The target is a glutaredoxin with this sequence: MIEIYGIPKEAYHCYGCISAMKLLDDLGIPYTLKPVFKQVGVDIIPDRDMIEELAGRLNSKSLRFVYPQIFINNEHIGGYKELRAIYDY

The starting binder is an antibody Fv: VH: QVQLVQSGSELKKPGASVRISCKASGYDFTRSRINWVRQAPGQGLEWMGWIKTRKGKPTYAQAFTGRFVFSLDTSVNTAYLQINSLEAGDTAVYYCARNDIFLIGVLDYWGQGTLVTVSS VL: QSALTQPPSASGSPGQSVTISCTGTSSNIGKSDSISWYQQHPGSAPKLIIYEVSKRPSGVPDRFSGSKSGNTASLTVSGLQAEDEADYYCSSGGVNTGGVFGGGTKLTVL

Computed backbone of the complex, before any changes:
């Protein structure tokens, strides 16, 4: 199971997030996006609960991350570069 | 049906080389890794490394960086393990096993094994 | 990546349940679901019986089950039968880096 903590297009452009999802879509590999921004009314703001979930999984004291952060079978693999290396057969 | 069929047993002298084949059928060979696993007589399983089957890029476990060479012939859906400068300690059964991209980290299909015996 | 520790042997009588442990670290067992179990009868290749901690491939009887607690994965064989006498190996990893096998457990049916 693949999980991507990432910035949704509605919030702003995240090249790594878009590229990771495109890679998996092109291969037909399912994944779950865990967006770190949420819509509140007309605004899109950071989702603190989602970011704290990520921090807990990484055992991080910081809430500041580079995105995406990708997990495969609950193992943290890193970002788009690491995902590409795994699926570059 | 997914199948991995390996070449037959080998009897070799120290210093010789051997090449074991692993022919795959029943799936898209190029969307996988072929793993090699060693089992010495009476011993457990030991992961040797894998080869990514589209581009032919090998990865070796640390103990197997040297005399062991993974290769492919994708025209016949076949992976190879070559062992150079054979030693008596190389006597073992060698397995190939498939790791599919949809089930990463899992060795779901195995070859029947190839016994290599190295003796003087 | 650390070695996975299994008991060298286990035994049970027909109809009983036996659990085989596989202990690793937080990184290879605790925080990873890339955990598999393989059965090997004498003279035969290993066969996948459990993957992703607890999932059974098609054709594997439901008396084989897998679980994980902390840094220990477990294989349980319930309703023990004579044909279950085999060697059992746990494995972890193989996603980004190479996998590792446990030392194996010889299961004897008494």
């Amino acid at each position: 199971m693949i999980e991507i903590y990432g910035i949704p297009k509605e919030a702003y452009h995240c090249y790594g997030c878009i590229s990771a999802m495109k890679l998996l879509d092109d291969l037909g590999i399912p994944y779950t996006l865990k967006p770190v921004f949420k819509q509140v009314g007309v605004d899109i703001i950071p989702d603190r609960d989602m970011i704290e979930e990520l921090a807990g999984r990484l055992n991080s004291k910081s809430l500041r991350f580079v995105y995406p952060q990708i997990f495969i079978n609950n193992e943290h693999i890193g970002g788009y570069k690491e995902l590409r290396a795994i699926y570059d057969y | 049906q997914v199948q991995l069929v390996q070449s037959g047993s080998e009897l070799k002298k120290p210093g010789a080389s051997v090449r074991i084949s692993c022919k795959a059928s029943g799936y898209d060979f190029t969307r996988s890794r072929i793993n090699w696993v060693r089992q010495a007589p009476g011993q457990g399983l030991e992961w040797m490394g894998w080869i990514k089957t589209r581009k032919g890029k090998p990865t070796y476990a640390q103990a197997f960086t040297g005399r062991f060479v993974f290769s492919l012939d994708t025209s016949v859906n076949t992976a190879y393990l070559q062992i150079n400068s054979l030693e008596a300690g190389d006597t073992a059964v060698y397995y190939c096993a498939r790791n599919d991209i949809f089930l990463i980290g899992v060795l779901d299909y195995w070859g029947q094994g190839t016994l290599v015996t190295v003796s003087s | 990546q650390s070695a996975l520790t299994q008991p060298p042997s286990a035994s049970g009588s027909p109809g009983q349940s036996v659990t085989i442990s596989c202990t690793g670290t937080s990184s290879n067992i605790g925080k990873s679901d890339s955990i598999s179990w393989y059965q090997q009868h004498p003279g035969s290749a290993p066969k996948l019986i459990i993957y992703e901690v607890s999932k059974r491939p098609s054709g594997v009887p439901d008396r084989f089950s897998g679980s994980k607690s902390g840094n220990t994965a477990s294989l349980t064989v319930s309703g023990l039968q004579a044909e279950d006498e085999a060697d059992y190996y746990c494995s972890s990893g193989g996603v980004n880096t190479g996998g590792v096998f446990g030392g194996g457990t010889k299961l004897t049916v008494l």

The site combines the target's helical Leu27, Ile86 and Tyr87, strand residues Ile72 and Glu75, and loop residues including Ile29, Asn73, Asn74, Asp88 and Tyr89. At the outset, the heavy chain meets the target around Leu27 and its C-terminal end, while the light chain lies mainly along target Ile72 to Asn74. Binder residues are marked heavy or light and numbered sequentially along each chain.

All structures and outcomes here are computed predictions, and none has been tested in the laboratory. Each candidate is compared with the parent sequence, meaning the best design so far.

Is a candidate with heavy Arg31 to Leu and light Asp33 to Gly expected to keep, gain or lose binding?

It is likely to lose a great deal. In the parent sequence, heavy Arg31 in CDR-H1 hydrogen-bonds to the backbone of target Leu27, and light Asp33 in CDR-L1 bonds to target Asn73 and Asn74. The candidate cannot be placed reliably on the target, so its contacts are unknown, and neither substitution can be blamed alone.

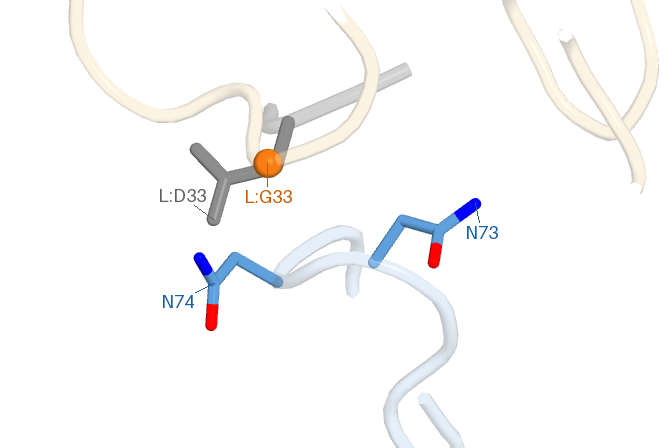
Light Asp33 to Gly is shown beside target Asn73 and Asn74, with the old side chain gray, the new residue orange and the target blue. The close-ups each come from a single predicted structure, whose polar contacts are dashed; the discussion ignores those that don't recur across predictions.

Is heavy Ile104 to Leu with light Ser34 to Ala worth synthesizing for tighter binding?

No, it is predicted to bind worse. Heavy Ile104 in CDR-H3 only grazes the target, while light Ser34 hydrogen-bonds to target Asn73. Alanine lacks the hydroxyl for that bond, a possible cause, but the modelled complex is too uncertain to tell.

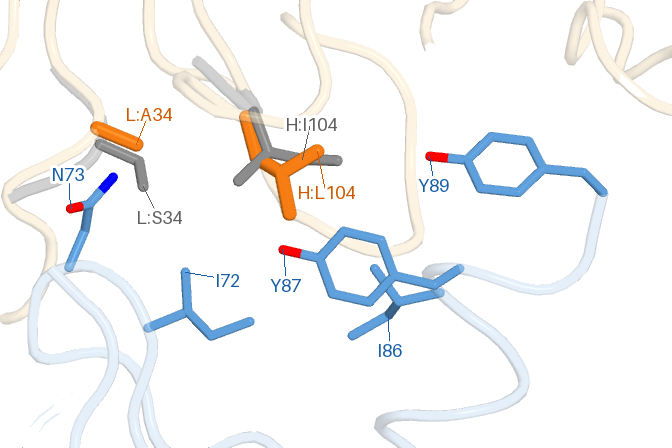
Heavy Ile104 to Leu and light Ser34 to Ala appear with target Ile72, Asn73, Ile86, Tyr87 and Tyr89.

Up, down or flat: predicted binding after light Asp33 to Thr?

Down. Threonine still rests against target Asn74 but loses the hydrogen bond to it and the backbone pairing with target Asn73. Light Ser34 also loses its bond to that Asn73. A side chain that branches so near the backbone may distort the loop, and new contacts elsewhere do not compensate.

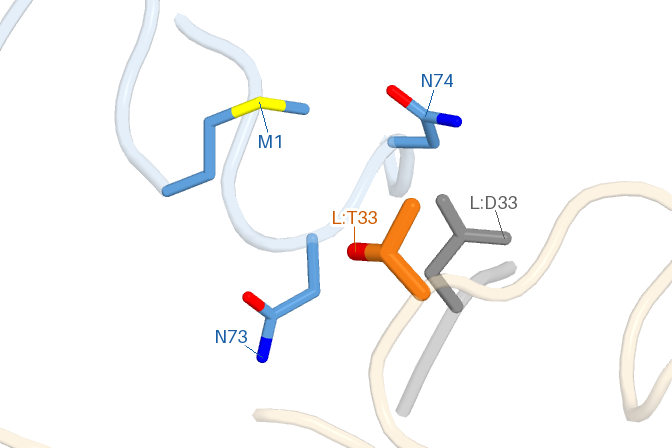
Light Asp33 to Thr is shown with target Met1, Asn73 and Asn74.

Should heavy Lys55 to Arg with heavy Ile104 to Leu keep, gain or lose binding?

A gain is predicted, and this becomes the parent sequence. Heavy Arg55 in CDR-H2 preserves lysine's salt bridge to target Asp88 and its contacts with target Tyr89. Heavy Leu104 settles against target Ile72 and Tyr87, which isoleucine only brushes. Better hydrophobic packing is a plausible reason, though neither substitution is tried alone.

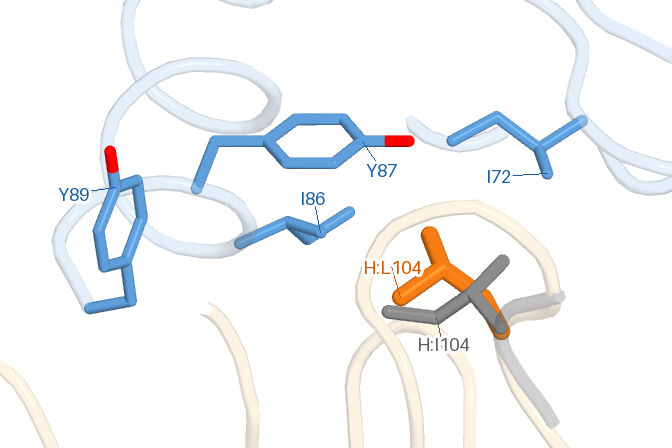
Heavy Ile104 to Leu is shown among target Ile72, Ile86, Tyr87 and Tyr89.

If tighter binding is the goal, is heavy Ile101 to Met worth making?

Probably not, as predicted binding is about the same. In the current parent sequence, this CDR-H3 isoleucine lies against target Ile29, Tyr87 and Tyr89. Methionine keeps only the Tyr87 contact, suggesting some tolerance for another hydrophobic shape. Isoleucine stays.

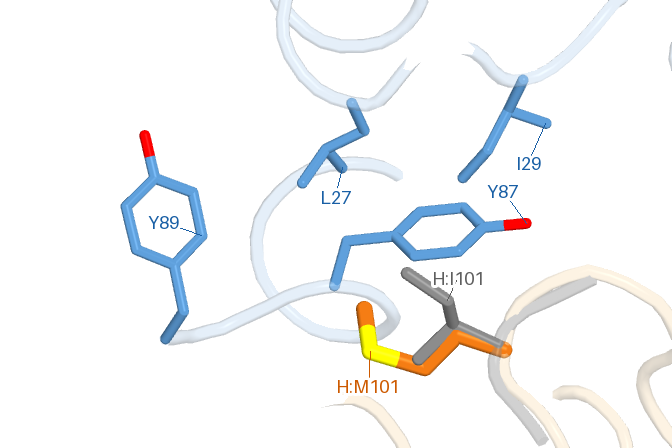
Heavy Ile101 to Met appears with target Leu27, Ile29, Tyr87 and Tyr89.

Does predicted binding go up, go down or stay flat after heavy Arg33 to Ile and light Lys31 to Arg?

It goes down. Heavy Arg33 hydrogen-bonds to the backbone of target Ile86, whereas the shorter, nonpolar isoleucine makes no lasting contact. Light residue 31 skims target Asn73 to Glu75 either way. The lost bond seems the likelier cause, although the pair is not separated.

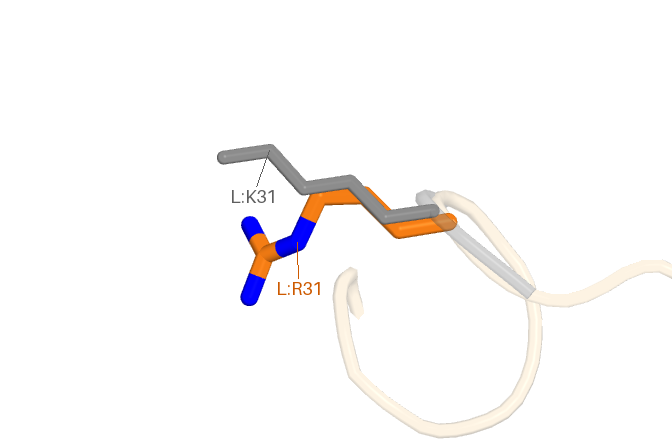
Light Lys31 to Arg is shown with no target residue near enough to draw.

What is expected of heavy Lys52 to Trp with light Ser32 to Thr: binding kept, gained or lost?

Binding is likely gained, and both substitutions enter the parent sequence. Heavy Lys52 in CDR-H2 bonds to the backbone of target Ala85 and touches target Tyr89, whereas tryptophan spreads its broad ring over target Ile86, Tyr87 and Asp88. Light Thr32 turns a glancing approach to target Glu75 into packing and a hydrogen bond. Heavy Arg54 and Arg55 also gain bonds to the backbone of target Asp88, while some contacts with target Tyr89 and Ile72 disappear. Either substitution could supply the benefit.

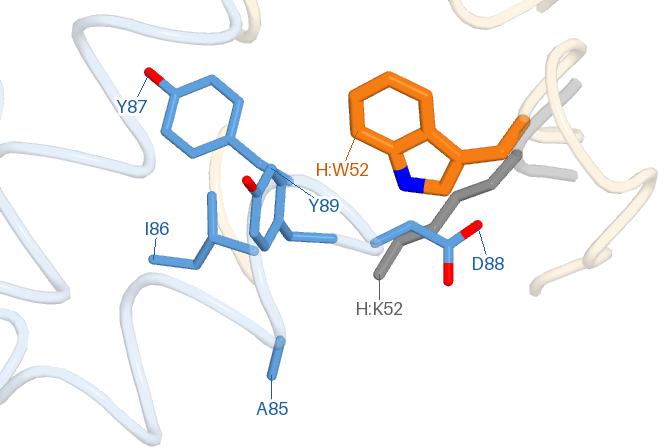
Heavy Lys52 to Trp is shown along target Ala85 to Tyr89.

Would light Thr32 to Tyr with light Asp33 to Ser be worth synthesizing?

No, it is predicted to bind far worse. Light Tyr32 touches target Glu75 without threonine's hydrogen bond. Light Ser33 bonds to the backbone of target Asn73 but lets go of target Asn74, and light Ser34 loses its own bond. Together, the substitutions appear to unravel a closely fitted polar network.

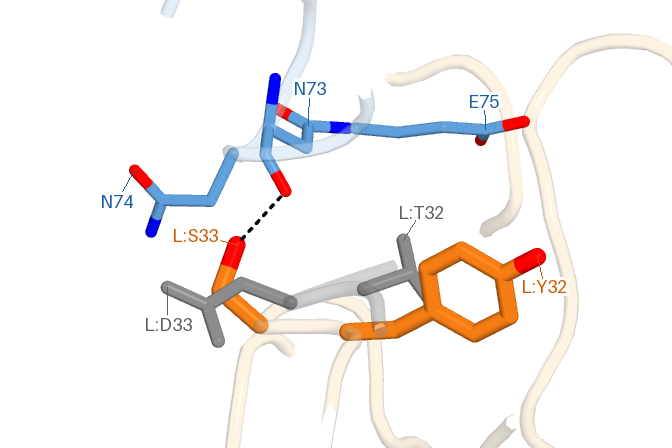
Light Thr32 to Tyr and Asp33 to Ser appear beside target Asn73, Asn74 and Glu75.

Up, down or flat: modelled binding after light Gly98 to Ser?

Down. Neither residue at this CDR-L3 position stays in touch with the target, so the contacts do not explain the result. The loop may need glycine's backbone freedom.

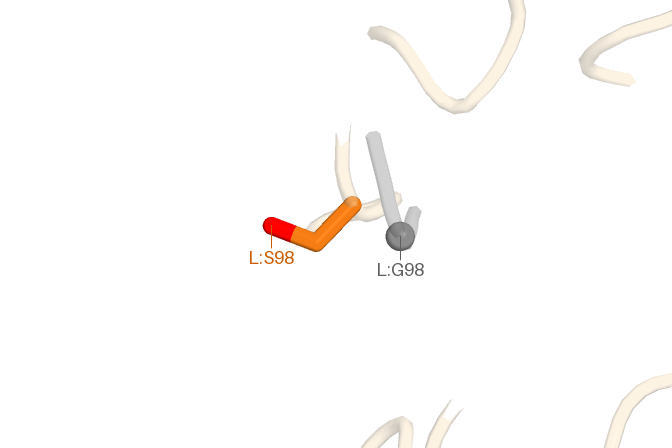
Light Gly98 to Ser is shown with no target residue in drawing range.

Is heavy Arg54 to Phe expected to keep, gain or lose binding?

A large loss is expected. This CDR-H2 arginine hydrogen-bonds to the backbone of target Tyr87 and Asp88, which phenylalanine hardly reaches. A bulky nonpolar ring probably suits these polar backbone groups poorly.

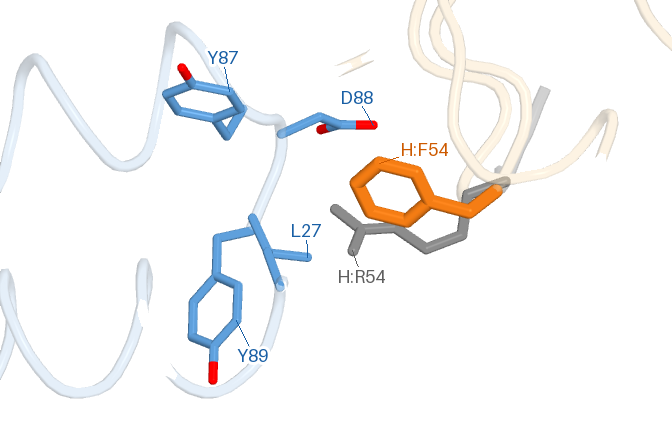
Heavy Arg54 to Phe is shown with target Leu27, Tyr87, Asp88 and Tyr89.

Is there reason to make heavy Arg55 to Ala with heavy Phe102 to Tyr?

No, the prediction is weaker binding. Heavy Ala55 gives up the salt bridge, hydrogen bond and packing with target Asp88. Heavy Tyr102 in CDR-H3 keeps phenylalanine's contact with target Ile29, adds target Pro30 and bonds to the backbone of target Gly28. The lost charge pairing may outweigh these additions, though the two effects are not isolated.

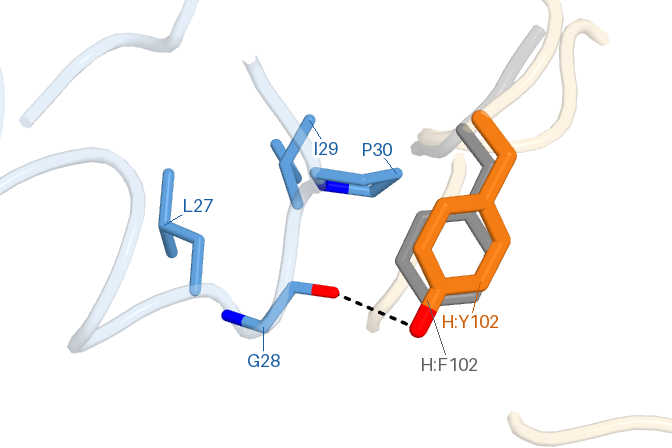
Heavy Phe102 to Tyr appears beside target Leu27, Gly28, Ile29 and Pro30.

Which way, if any, does predicted binding move after light Asp33 to Tyr and light Glu52 to Phe?

Sharply down. Light Tyr33 retains the backbone pairing with target Asn73 and reaches target Met1, but loses the hydrogen bond to target Asn74. Light residue 52, in CDR-L2, leans on target Asn73 before and after. These modest changes hardly explain so large a drop, though two aromatic rings may crowd this polar patch.

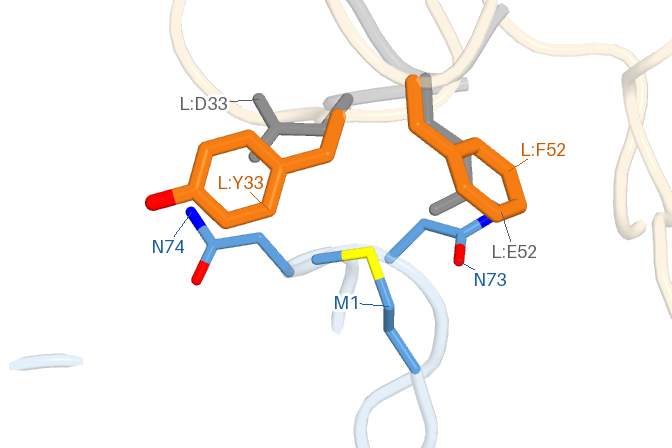
Light Asp33 to Tyr and Glu52 to Phe are shown with target Met1, Asn73 and Asn74.

Should heavy Leu104 to Asp keep, gain or lose binding?

It is predicted to lose binding. Leucine sits against target Tyr87, while aspartate meets target Ile72 instead, and heavy Trp52, Arg54 and Arg55 each lose a contact with target Asp88. Placing a charge among hydrophobic side chains is probably costly and may shift the neighbouring loop.

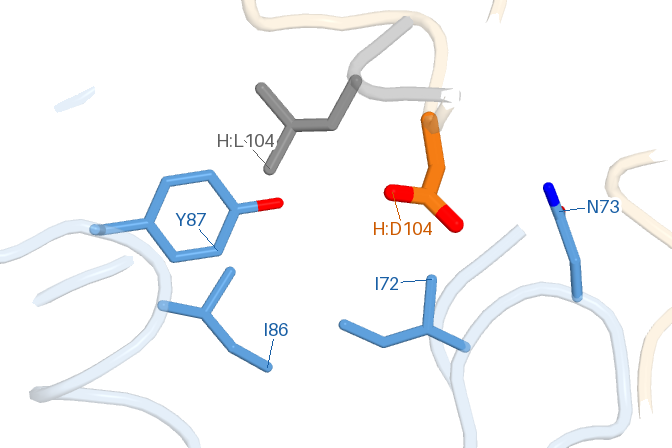
Heavy Leu104 to Asp appears among target Ile72, Asn73, Ile86 and Tyr87.

Does heavy Arg54 to Tyr merit synthesis?

No, its computed binding is far worse. Arginine's bonds to the backbone of target Tyr87 and Asp88 give way to a faint touch on that Asp88. Adding a hydroxyl apparently does not make a large ring acceptable here.

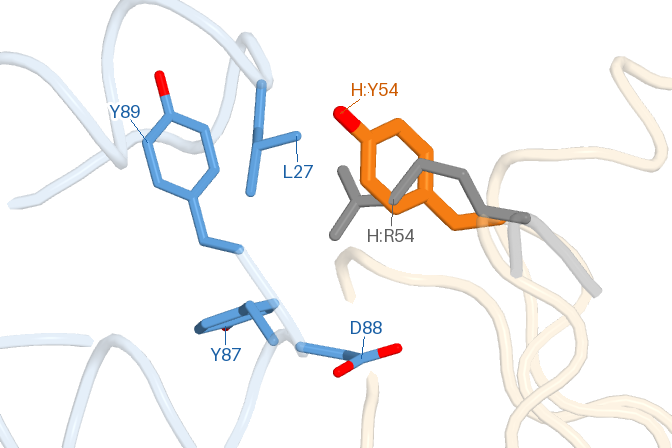
Heavy Arg54 to Tyr is shown with target Leu27, Tyr87, Asp88 and Tyr89.

Up, down or flat: expected binding after heavy Arg54 to Glu and heavy Ile101 to Asp?

Far down, and no dependable bound structure emerges. Heavy Glu54 might be repelled by target Asp88, whose backbone arginine holds. Heavy Asp101 puts a charge where isoleucine nestles against target Leu27, Ile29 and Tyr87. Both explanations are inferred from the parent sequence's contacts.

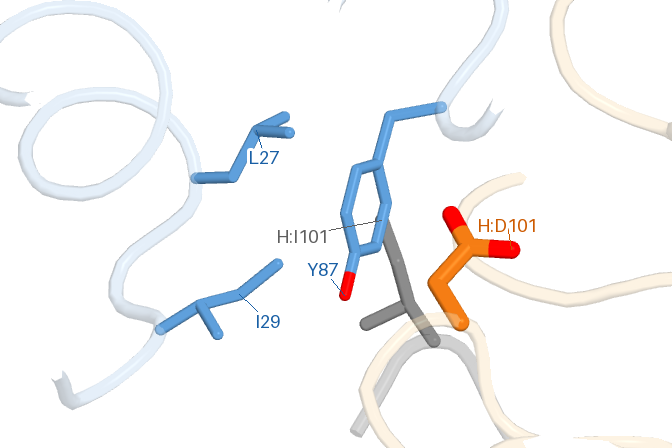
Heavy Ile101 to Asp is overlaid on the parent sequence's pose, beside target Leu27, Ile29 and Tyr87.

Is binding likely to be kept, gained or lost with heavy Arg54 to His?

It is predicted to be kept, and the parent sequence stands. Histidine makes no stable target contact, so arginine's backbone bonds appear replaceable. Heavy Lys57 forms a new salt bridge with target Asp88, which may compensate and is not gained with phenylalanine or tyrosine.

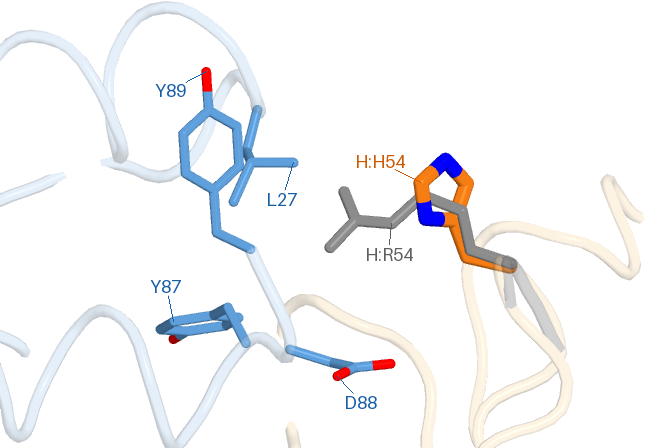
Heavy Arg54 to His appears with target Leu27, Tyr87, Asp88 and Tyr89.

Is light Asp33 to Leu worth making for tighter binding?

Probably not, since modelled binding looks unchanged, and aspartate stays. Leucine loses the hydrogen bond to target Asn74 but preserves the packing and the backbone pairing with target Asn73, while heavy Phe102 gains contact with target Gly28. Set against threonine, this suggests that backbone fit matters more here than charge.

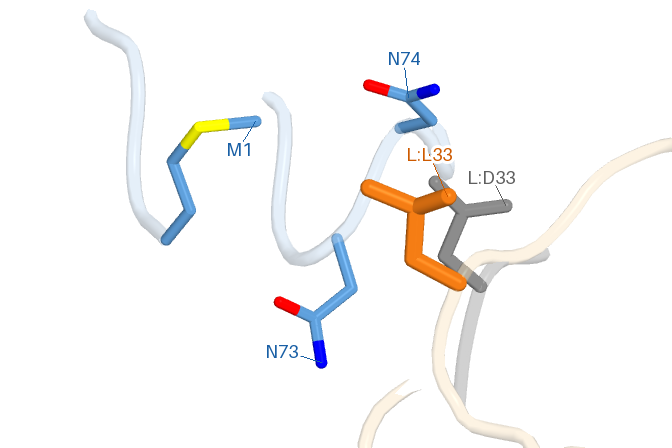
Light Asp33 to Leu is shown beside target Met1, Asn73 and Asn74.

Up, down or flat: predicted binding after heavy Phe102 to Lys?

Up, and the substitution is carried forward. Phenylalanine presses against target Ile29, whereas lysine only brushes target Gly28 and Ile29, so these contacts do not explain the gain. A flexible, charged side chain may be more comfortable at the edge of the interface.

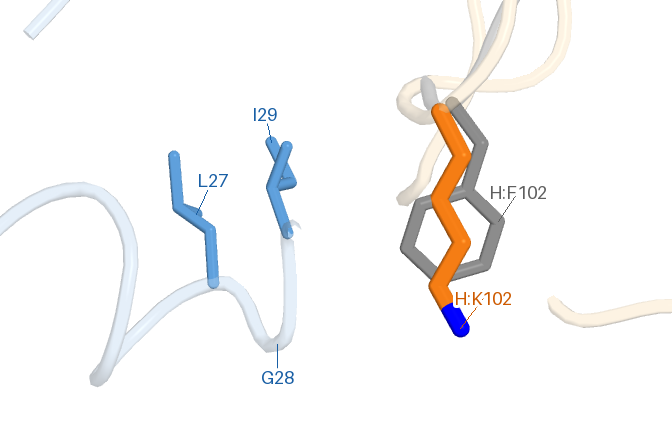
Heavy Phe102 to Lys appears with target Leu27, Gly28 and Ile29.

The best design overall combines heavy Lys52 to Trp, Lys55 to Arg, Phe102 to Lys and Ile104 to Leu with light Ser32 to Thr. It is predicted to bind far better than the start, with a confidently modelled interface.

Its sequence is: VH: QVQLVQSGSELKKPGASVRISCKASGYDFTRSRINWVRQAPGQGLEWMGWIWTRRGKPTYAQAFTGRFVFSLDTSVNTAYLQINSLEAGDTAVYYCARNDIKLLGVLDYWGQGTLVTVSS VL: QSALTQPPSASGSPGQSVTISCTGTSSNIGKTDSISWYQQHPGSAPKLIIYEVSKRPSGVPDRFSGSKSGNTASLTVSGLQAEDEADYYCSSGGVNTGGVFGGGTKLTVL

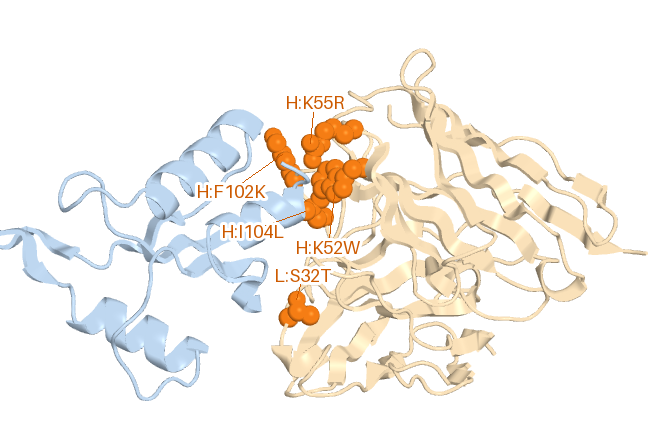
The whole final complex shows the target in pale blue, the binder in pale orange and the side chains that differ from the start as orange spheres.

Against this glutaredoxin, the predictions favor hydrophobic packing around target Tyr87, supplied by heavy Trp52, Ile101 and Leu104. Beside it, they favor positive charge and hydrogen-bond donors facing target Asp88, as with heavy Arg55 and Arg54, although histidine is tolerated at heavy 54. At heavy 102, lysine is preferred to phenylalanine despite making less contact.

Along target Asn73 to Glu75, they favor small hydroxyl-bearing residues at light 32 and 34, and aspartate or leucine at light 33 with its backbone pairing intact. They argue against phenylalanine or tyrosine at heavy 54, aspartate at heavy 104, threonine at light 33 and serine at light 98. Less certainly, because these come in pairs, they also discourage acids at heavy 54 and 101, aromatic rings at light 32, 33 and 52, and removing the arginines at heavy 31, 33 and 55.